# Stepwise replacements in a nanobody against a PqqD family protein

The target is a PqqD family protein from the PVC group.

Target sequence: MRGRYFVTEKDPRYRRAASAVKRSVAGEVFLVPVTNGVADVMSLYVLNPTAEVIWDLLEEPRSLNEICEHIRQVTGEAGAHVREDCCNFLNQLEELGLVERA

Starting nanobody (numbered sequentially, not by an antibody scheme): QVQLVESGGGLVQAGGSLRLSCAASGYGFRILAMGWFRQAPGKEREGVAAMNWIDGSTLYADSVKGRFTISRDKGKNTVYLQMDSLKPEDTATYYCAANTASPRHIHKIHWGQGTQVTVSS

Computed backbone of the complex, before any changes:
């Protein structure tokens, strides 16, 4: 009885937690917090191609499985390393206060 | 690991000049921005000047505009602060800061240990 309705994979949801502007400079993409001052020049976050896709997907709340599936489609990559990479990036964004569990 | 080494502080009379430098050493990182902050006794640390390492743009605190100039040597991972027309109010410990990225981190702030600037009347 109990084991027959187990969710076989945990699928947390994420959303953006802070306002940040995505900027492109010389073909590279950054997140910049929405504030003014010398300290704000120091608050840059580089988005590699995978991180940029994840950030764009989070314009609306998304589950980890939804994020990973989209990354697999866009890159053609398969396997567990995609999920590990997504989790690594999301954990960093959470630590920085840019993303939160929804 | 990234280490920041500041130099160039000292004692100078009002109206004089000093040039601070800060070199970032280590490997496995890239610089996103570097800048200078200062803290006088009994006051909060404040930003002085910073440079976006990607596009070269700069920003200055209002209190130092026209007197201080931030510059860099990209090949040496070094940022400079030219301080002209110094005033007693500029007396503080000056700290170098760097924002870096590496394969493991999209953002990490590093601080130097500080260099003293004292401007006497």
């Amino acid at each position: 009885m109990r084991g027959r309705y187990f969710v076989t994979e945990k699928d947390p949801r994420y959303r953006r937690a802070a306002s940040a502007v995505k900027r492109s400079v010389a073909g590279e993409v950054f997140l910049v917090p929405v504030t003014n001052g010398v300290a704000d020049v120091m608050s840059l976050y580089v988005l590699n191609p995978t991180a940029e896709v994840i950030w764009d997907l989070l314009e609306e709340p998304r589950s980890l499985n939804e994020i990973c599936e989209h990354i697999r489609q866009v890159t053609g990559e398969a396997g567990a390393h995609v999920r590990e990479d997504c989790c690594n990036f999301l954990n960093q964004l959470e630590e920085l206060g840019l993303v939160e569990r929804a | 690991q990234v280490q920041l080494v500041e130099s160039g502080g000292g004692l100078v009379q009002a109206g004089g000049s000093l040039r601070l430098s800060c070199a970032a050493s280590g490997y496995g990182f890239r610089i996103l921005a570097m800048g200078w902050f200062r803290q006088a006794p009994g006051k909060e640390r404040e930003g002085v000047a910073a440079m976006n390492w990607i596009d070269g743009s700069t920003l200055y605190a209002d209190s130092v505009k026209g007197r201080f100039t931030i510059s860099r040597d990209k090949g040496k991972n070094t940022v400079y602060l030219q301080m002209d027309s110094l005033k007693p109010e500029d007396t503080a410990t000056y700290y170098c800061a760097a924002n870096t990225a590496s394969p493991r981190h999209i953002h990490k702030i590093h601080w130097g240990q500080g260099t003293q600037v004292t401007v006497s009347s």

All structures and outcomes here are computed predictions, and none has been tested experimentally.

## Step 1: R30E

Modelling of the R30E variant finds the replacement detrimental. In the parent, the best design so far, R30 in CDR1 forms a salt bridge with target E28. Glutamate reverses the charge, probably turning attraction into repulsion, and the variant cannot be placed reliably on the target. The parent is kept.

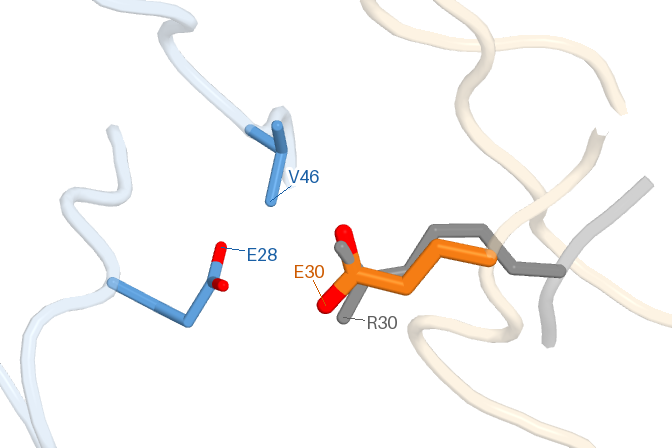
R30E near target E28 and V46, with the old side chain in gray, the new one in orange and target residues in blue. Here and below, any dashes link polar atoms that lie close in one sampled model; the description keeps to bonds found in a majority of the models.

## Step 2: L32N

With L32N, predicted binding stays about the same. L32 in CDR1 rests against target L44, and asparagine touches both L44 and V46. Binder N52 also reaches target L44, while binder I106 and I109 lose their packing against target Q92 and M42, respectively. The position appears to tolerate a polar residue of similar size, but the parent stays.

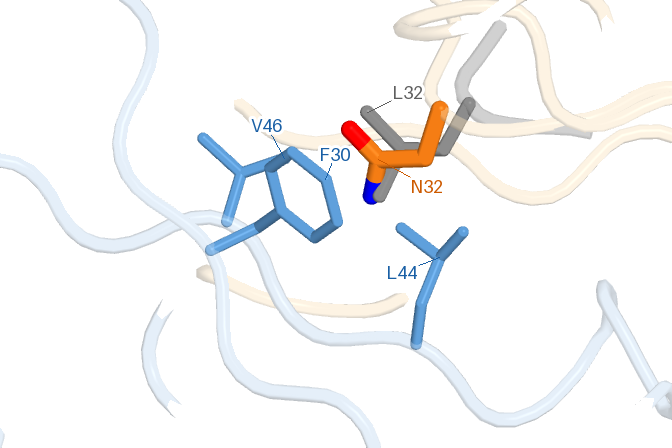
L32N with target F30, L44 and V46.

## Step 3: G35M

Versus the parent, G35M is predicted to bind worse. G35, at the end of CDR1, only grazes target M42. Methionine adds a long side chain where there was none and may crowd that residue, although the resulting complex is too uncertain to show this.

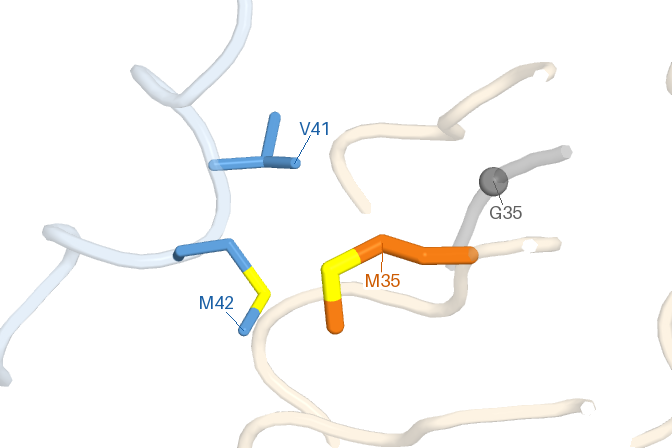
G35M with target V41 and M42.

## Step 4: G35S

Predicted binding with G35S worsens. Serine is a much smaller addition beside target M42, yet it too leaves the binding geometry unresolved. The site may have no room for a side chain, or may depend on the backbone freedom of glycine. G35 is retained.

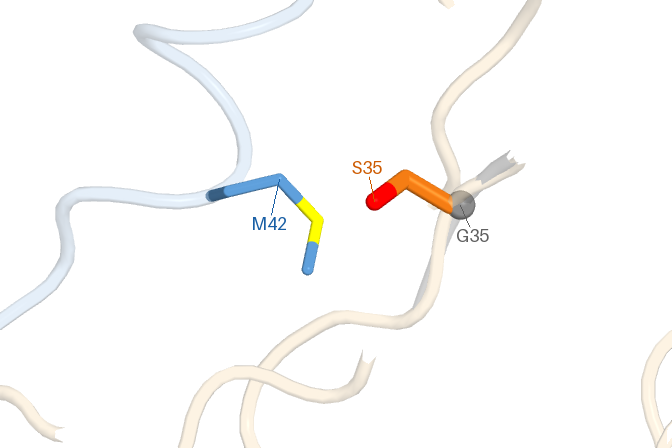
G35S, overlaid on the parent's pose, with target M42.

## Step 5: L32Y + A50Y

For the L32Y + A50Y variant, modelled binding deteriorates. In the parent, L32 contacts target L44, and A50 in CDR2 lies against target V41. The tyrosines add bulky rings at these nonpolar contacts, and no dependable complex emerges. Crowding is plausible, but cannot be assigned to either replacement.

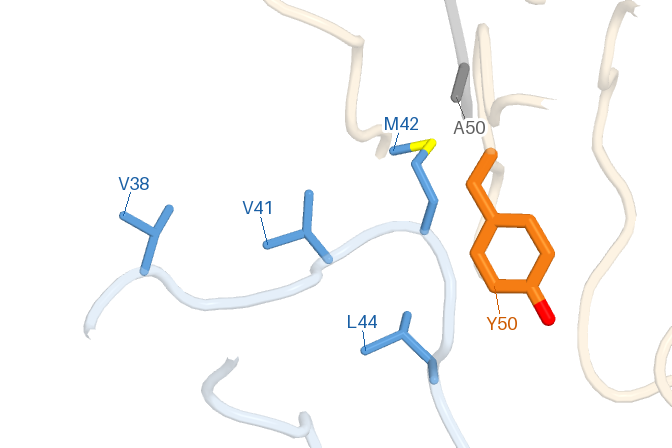
A50Y with target V38, V41, M42 and L44.

## Step 6: N99K + H107Y

The computed verdict on N99K + H107Y is unfavorable. Both positions lie in CDR3. N99 hydrogen-bonds to the backbone of target M42 and L44, while H107 bonds to the L44 backbone and leans on target Y45 and L96. The variant's placement is uncertain. Longer side chains probably cannot reproduce this bonding geometry, though the two effects are not separated.

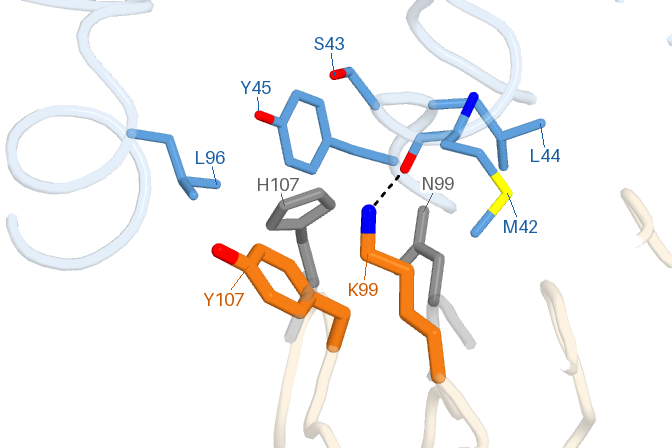
N99K + H107Y with target M42, S43, L44, Y45 and L96.

## Step 7: A33F

When A33F is made, predicted binding goes down. The methyl group of A33 in CDR1 sits against target V41 and M42. Phenylalanine preserves the nonpolar character but yields no reliable pose, suggesting that space is limiting.

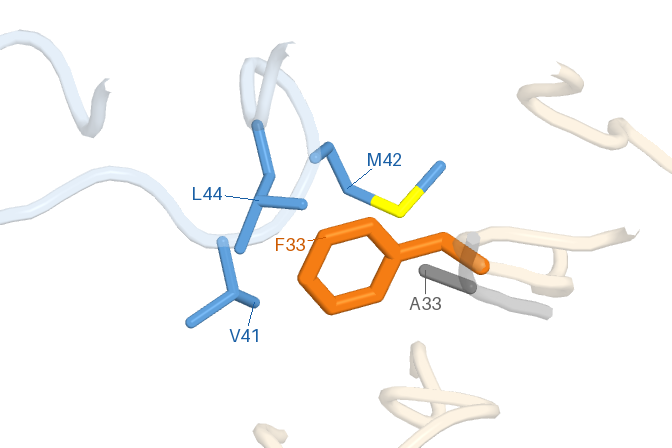
A33F with target V41, M42 and L44.

## Step 8: A33W

Relative to the parent, A33W is expected to bind more weakly. Tryptophan puts a still larger ring where alanine meets target V41 and M42. The model again fails to settle on a complex, consistent with a tight fit.

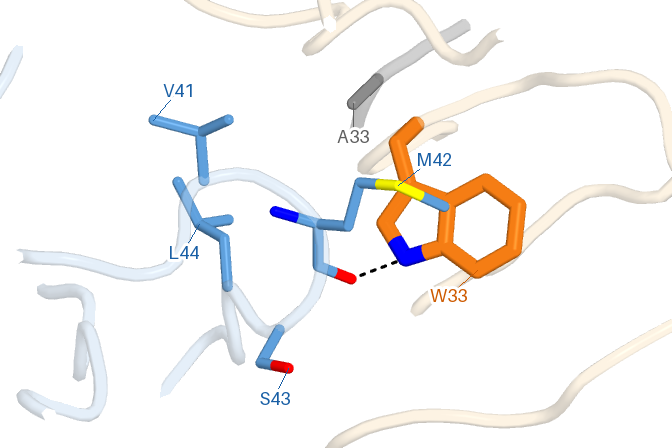
A33W with target V41, M42, S43 and L44.

## Step 9: A33Y

Modelled binding with A33Y declines. Tyrosine offers a hydroxyl group, but the pose remains undefined. Every aromatic residue tried here loses to alanine, so bulk against target V41 and M42 is the likely shared problem. The starting design is still the parent.

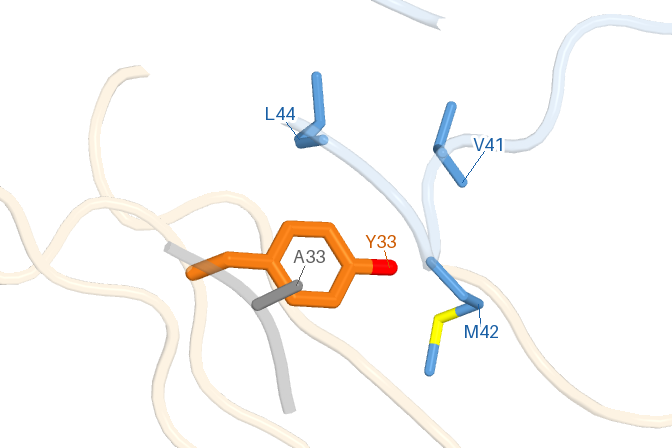
A33Y with target V41, M42 and L44.

## Step 10: S57Y + S102D

For the S57Y + S102D variant, predicted binding improves greatly. Neither S57 in CDR2 nor S102 in CDR3 has a stable target contact in the parent. Y57 now brushes target V41, while D102 still has no steady partner.

Contacts shift elsewhere in CDR3. Binder H107 gains packing against target V46, a hydrogen bond to the V46 backbone, and a bond from its own backbone to target Q92. Binder R104 loses its bond to Q92, and binder I106 loses its backbone bond with V46 and its contact with target F89. The gain may reflect a reseated loop, extra cover for V41, or both, so neither replacement alone takes the credit. Both are carried into the new parent.

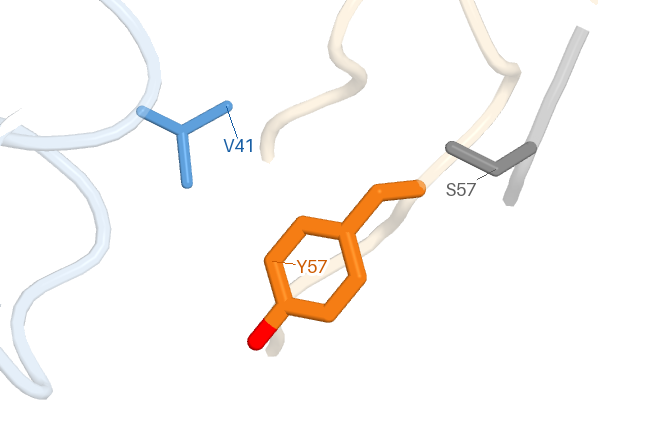
S57Y with target V41.

## Step 11: R30S

Modelling marks R30S as strongly detrimental. The salt bridge from R30 to target E28 disappears, and serine makes no lasting contact in its place. Because removing the charge is harmful, as reversing it was, the bridge itself appears to matter. R30 is kept.

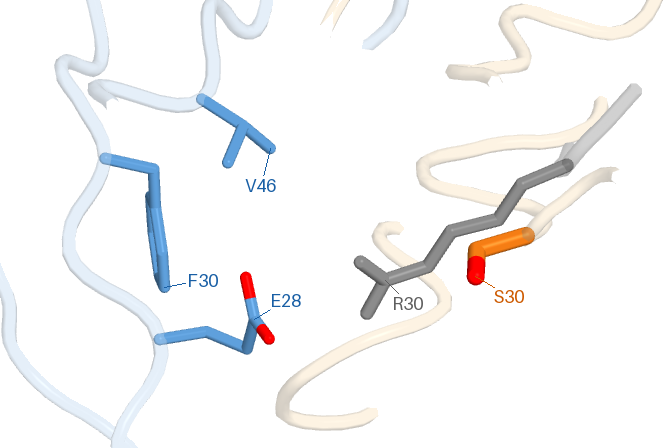
R30S with target E28, F30 and V46.

## Step 12: G35L

With G35L, expected binding drops sharply. Leucine introduces a branched side chain where glycine just reaches target M42, and the nanobody has no well-defined placement. Together with methionine and serine, this suggests that the position needs glycine, whatever the polarity of the alternative.

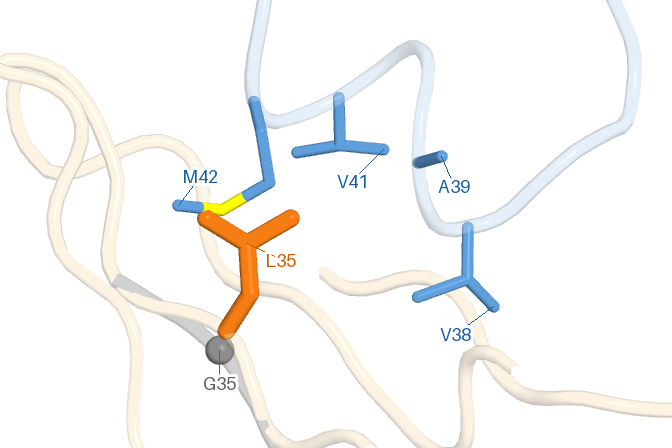
G35L, overlaid on the parent's pose, with target V38, A39, V41 and M42.

## Step 13: H105V + H107V

Versus the parent, H105V + H107V is predicted to bind far worse. In CDR3, H105 contacts target V46, while H107 lies against target Y45, V46 and L96 and hydrogen-bonds to the V46 backbone and to Q92. Valine has neither a flat ring nor side-chain hydrogen-bonding atoms, which may explain why no credible complex forms. The share of each histidine is unknown.

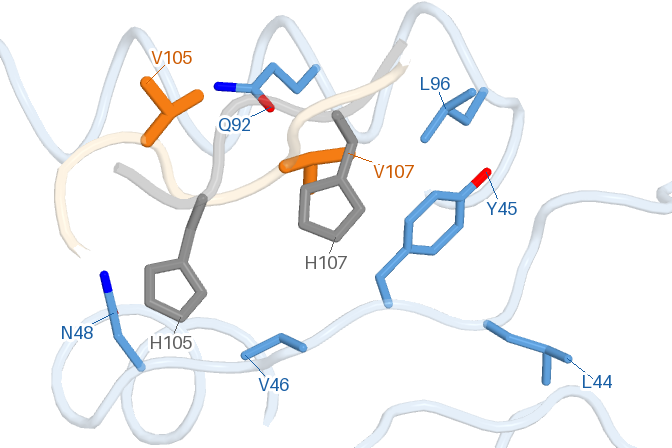
H105V + H107V with target L44, Y45, V46, N48, Q92 and L96.

## Step 14: L32W

Computed binding with L32W worsens markedly. L32 fits against target L44 and V46 in this parent, whereas tryptophan leaves the pose indeterminate. Since asparagine was tolerated in the starting design, size seems more restrictive here than polarity.

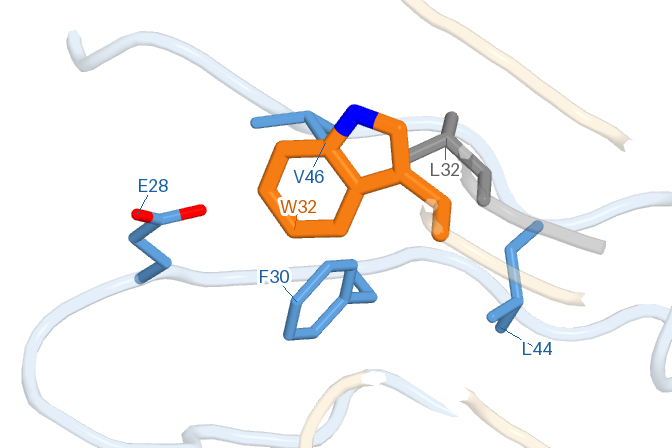
L32W with target E28, F30, L44 and V46.

## Step 15: M34R

For the M34R variant, predicted binding persists essentially unchanged. Both methionine and arginine at this CDR1 position make only marginal contact with target M42. Binder A33 gains a contact with target V41, and binder D55 takes over from I54 against target V25. Binder L32 and F37 lose contact with target L44 and A39, respectively. These shifts may offset one another, and the replacement is not adopted.

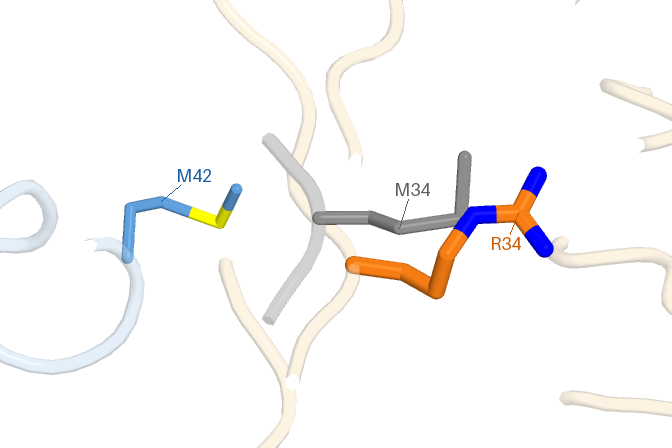
M34R with target M42.

## Step 16: I106N

The modelled verdict on I106N is beneficial. In the current parent, I106 in CDR3 only skims target Q92. Asparagine hydrogen-bonds to target N88 and Q92, although binder N99 loses its packing against target M42. An amide probably suits these polar neighbors better than an underused hydrophobic side chain. This variant becomes the parent.

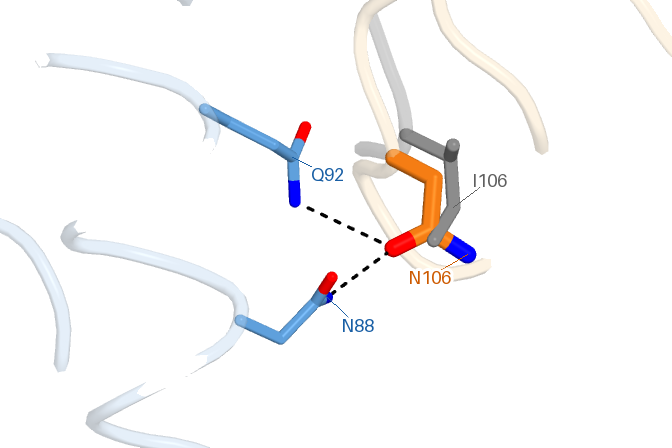
I106N with target N88 and Q92.

## Step 17: L32Y + N52S

When L32Y + N52S is introduced, predicted binding falls steeply. In the parent, L32 touches target L44 and V46, and N52 in CDR2 also touches L44. The variant cannot be positioned with confidence. Every variant with an aromatic residue at binder position 32 has lost, which points toward the tyrosine, but shortening N52 may also contribute. The parent is unchanged.

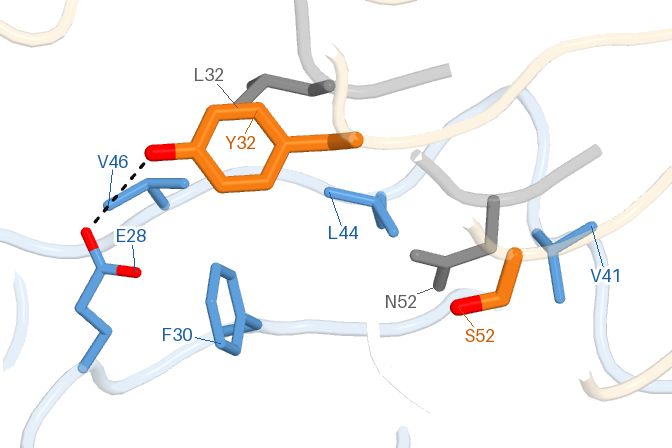
L32Y + N52S with target E28, F30, V41, L44 and V46.

## Step 18: F29I

Compared with the parent, F29I is predicted to bind better. Neither residue at this CDR1 position holds a steady contact with the target. Binder H105, however, gains packing against target Y45 and V46 and a hydrogen bond to the V46 backbone. The effect is presumably indirect, and the contacts do not show how it reaches CDR3. The replacement is kept.

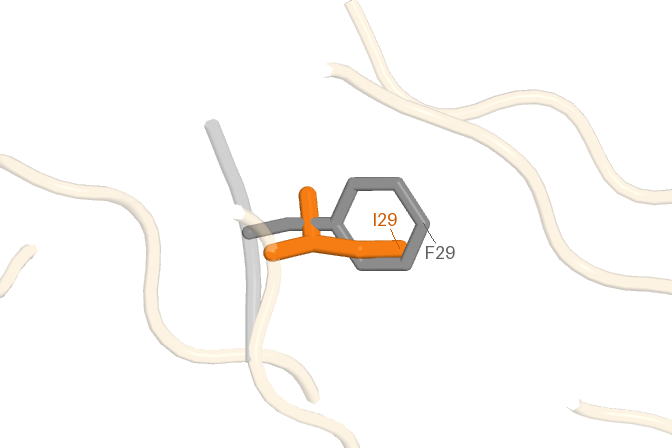
F29I, with no target residue close enough to be drawn.

## Final design

The best design carries F29I + S57Y + S102D + I106N. It is predicted to bind far better than the starting nanobody, with a confidently modelled interface.

Final sequence: QVQLVESGGGLVQAGGSLRLSCAASGYGIRILAMGWFRQAPGKEREGVAAMNWIDGYTLYADSVKGRFTISRDKGKNTVYLQMDSLKPEDTATYYCAANTADPRHNHKIHWGQGTQVTVSS

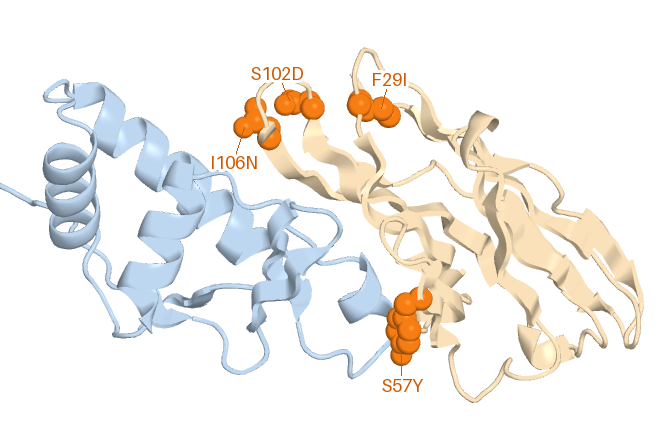
The final complex, with the target in pale blue, the binder in pale orange and side chains that differ from the start as orange spheres.

## What the target wants from a binder

The predictions favor a close fit around target V41, M42, L44 and V46. On the binder, this means small residues at A33 and A50, glycine at 35 and a medium-sized side chain at 32, although A50 was replaced only in a pair. Binder F37, Y57 and L59 extend the nonpolar contact around target V41 and M42, while I54 meets target V25 and F30, and I109 meets target L96.

The predictions also favor matched polar groups. Binder R30 supplies the positive charge for target E28, and D55 pairs with target R23 in the final model. In CDR3, N99 bonds to the backbone of target M42 and L44, and N106 offers an amide to target Q92. H105 and H107 combine ring contact against target Y45 and V46 with hydrogen bonds to the V46 backbone.

The modelled results argue against aromatic residues at binder positions 32 and 33, side chains at 35, loss of the charge at 30, and the paired replacements of N99 with H107 or H105 with H107. They favor keeping that core intact and varying positions with little or no target contact, where all the retained replacements arose.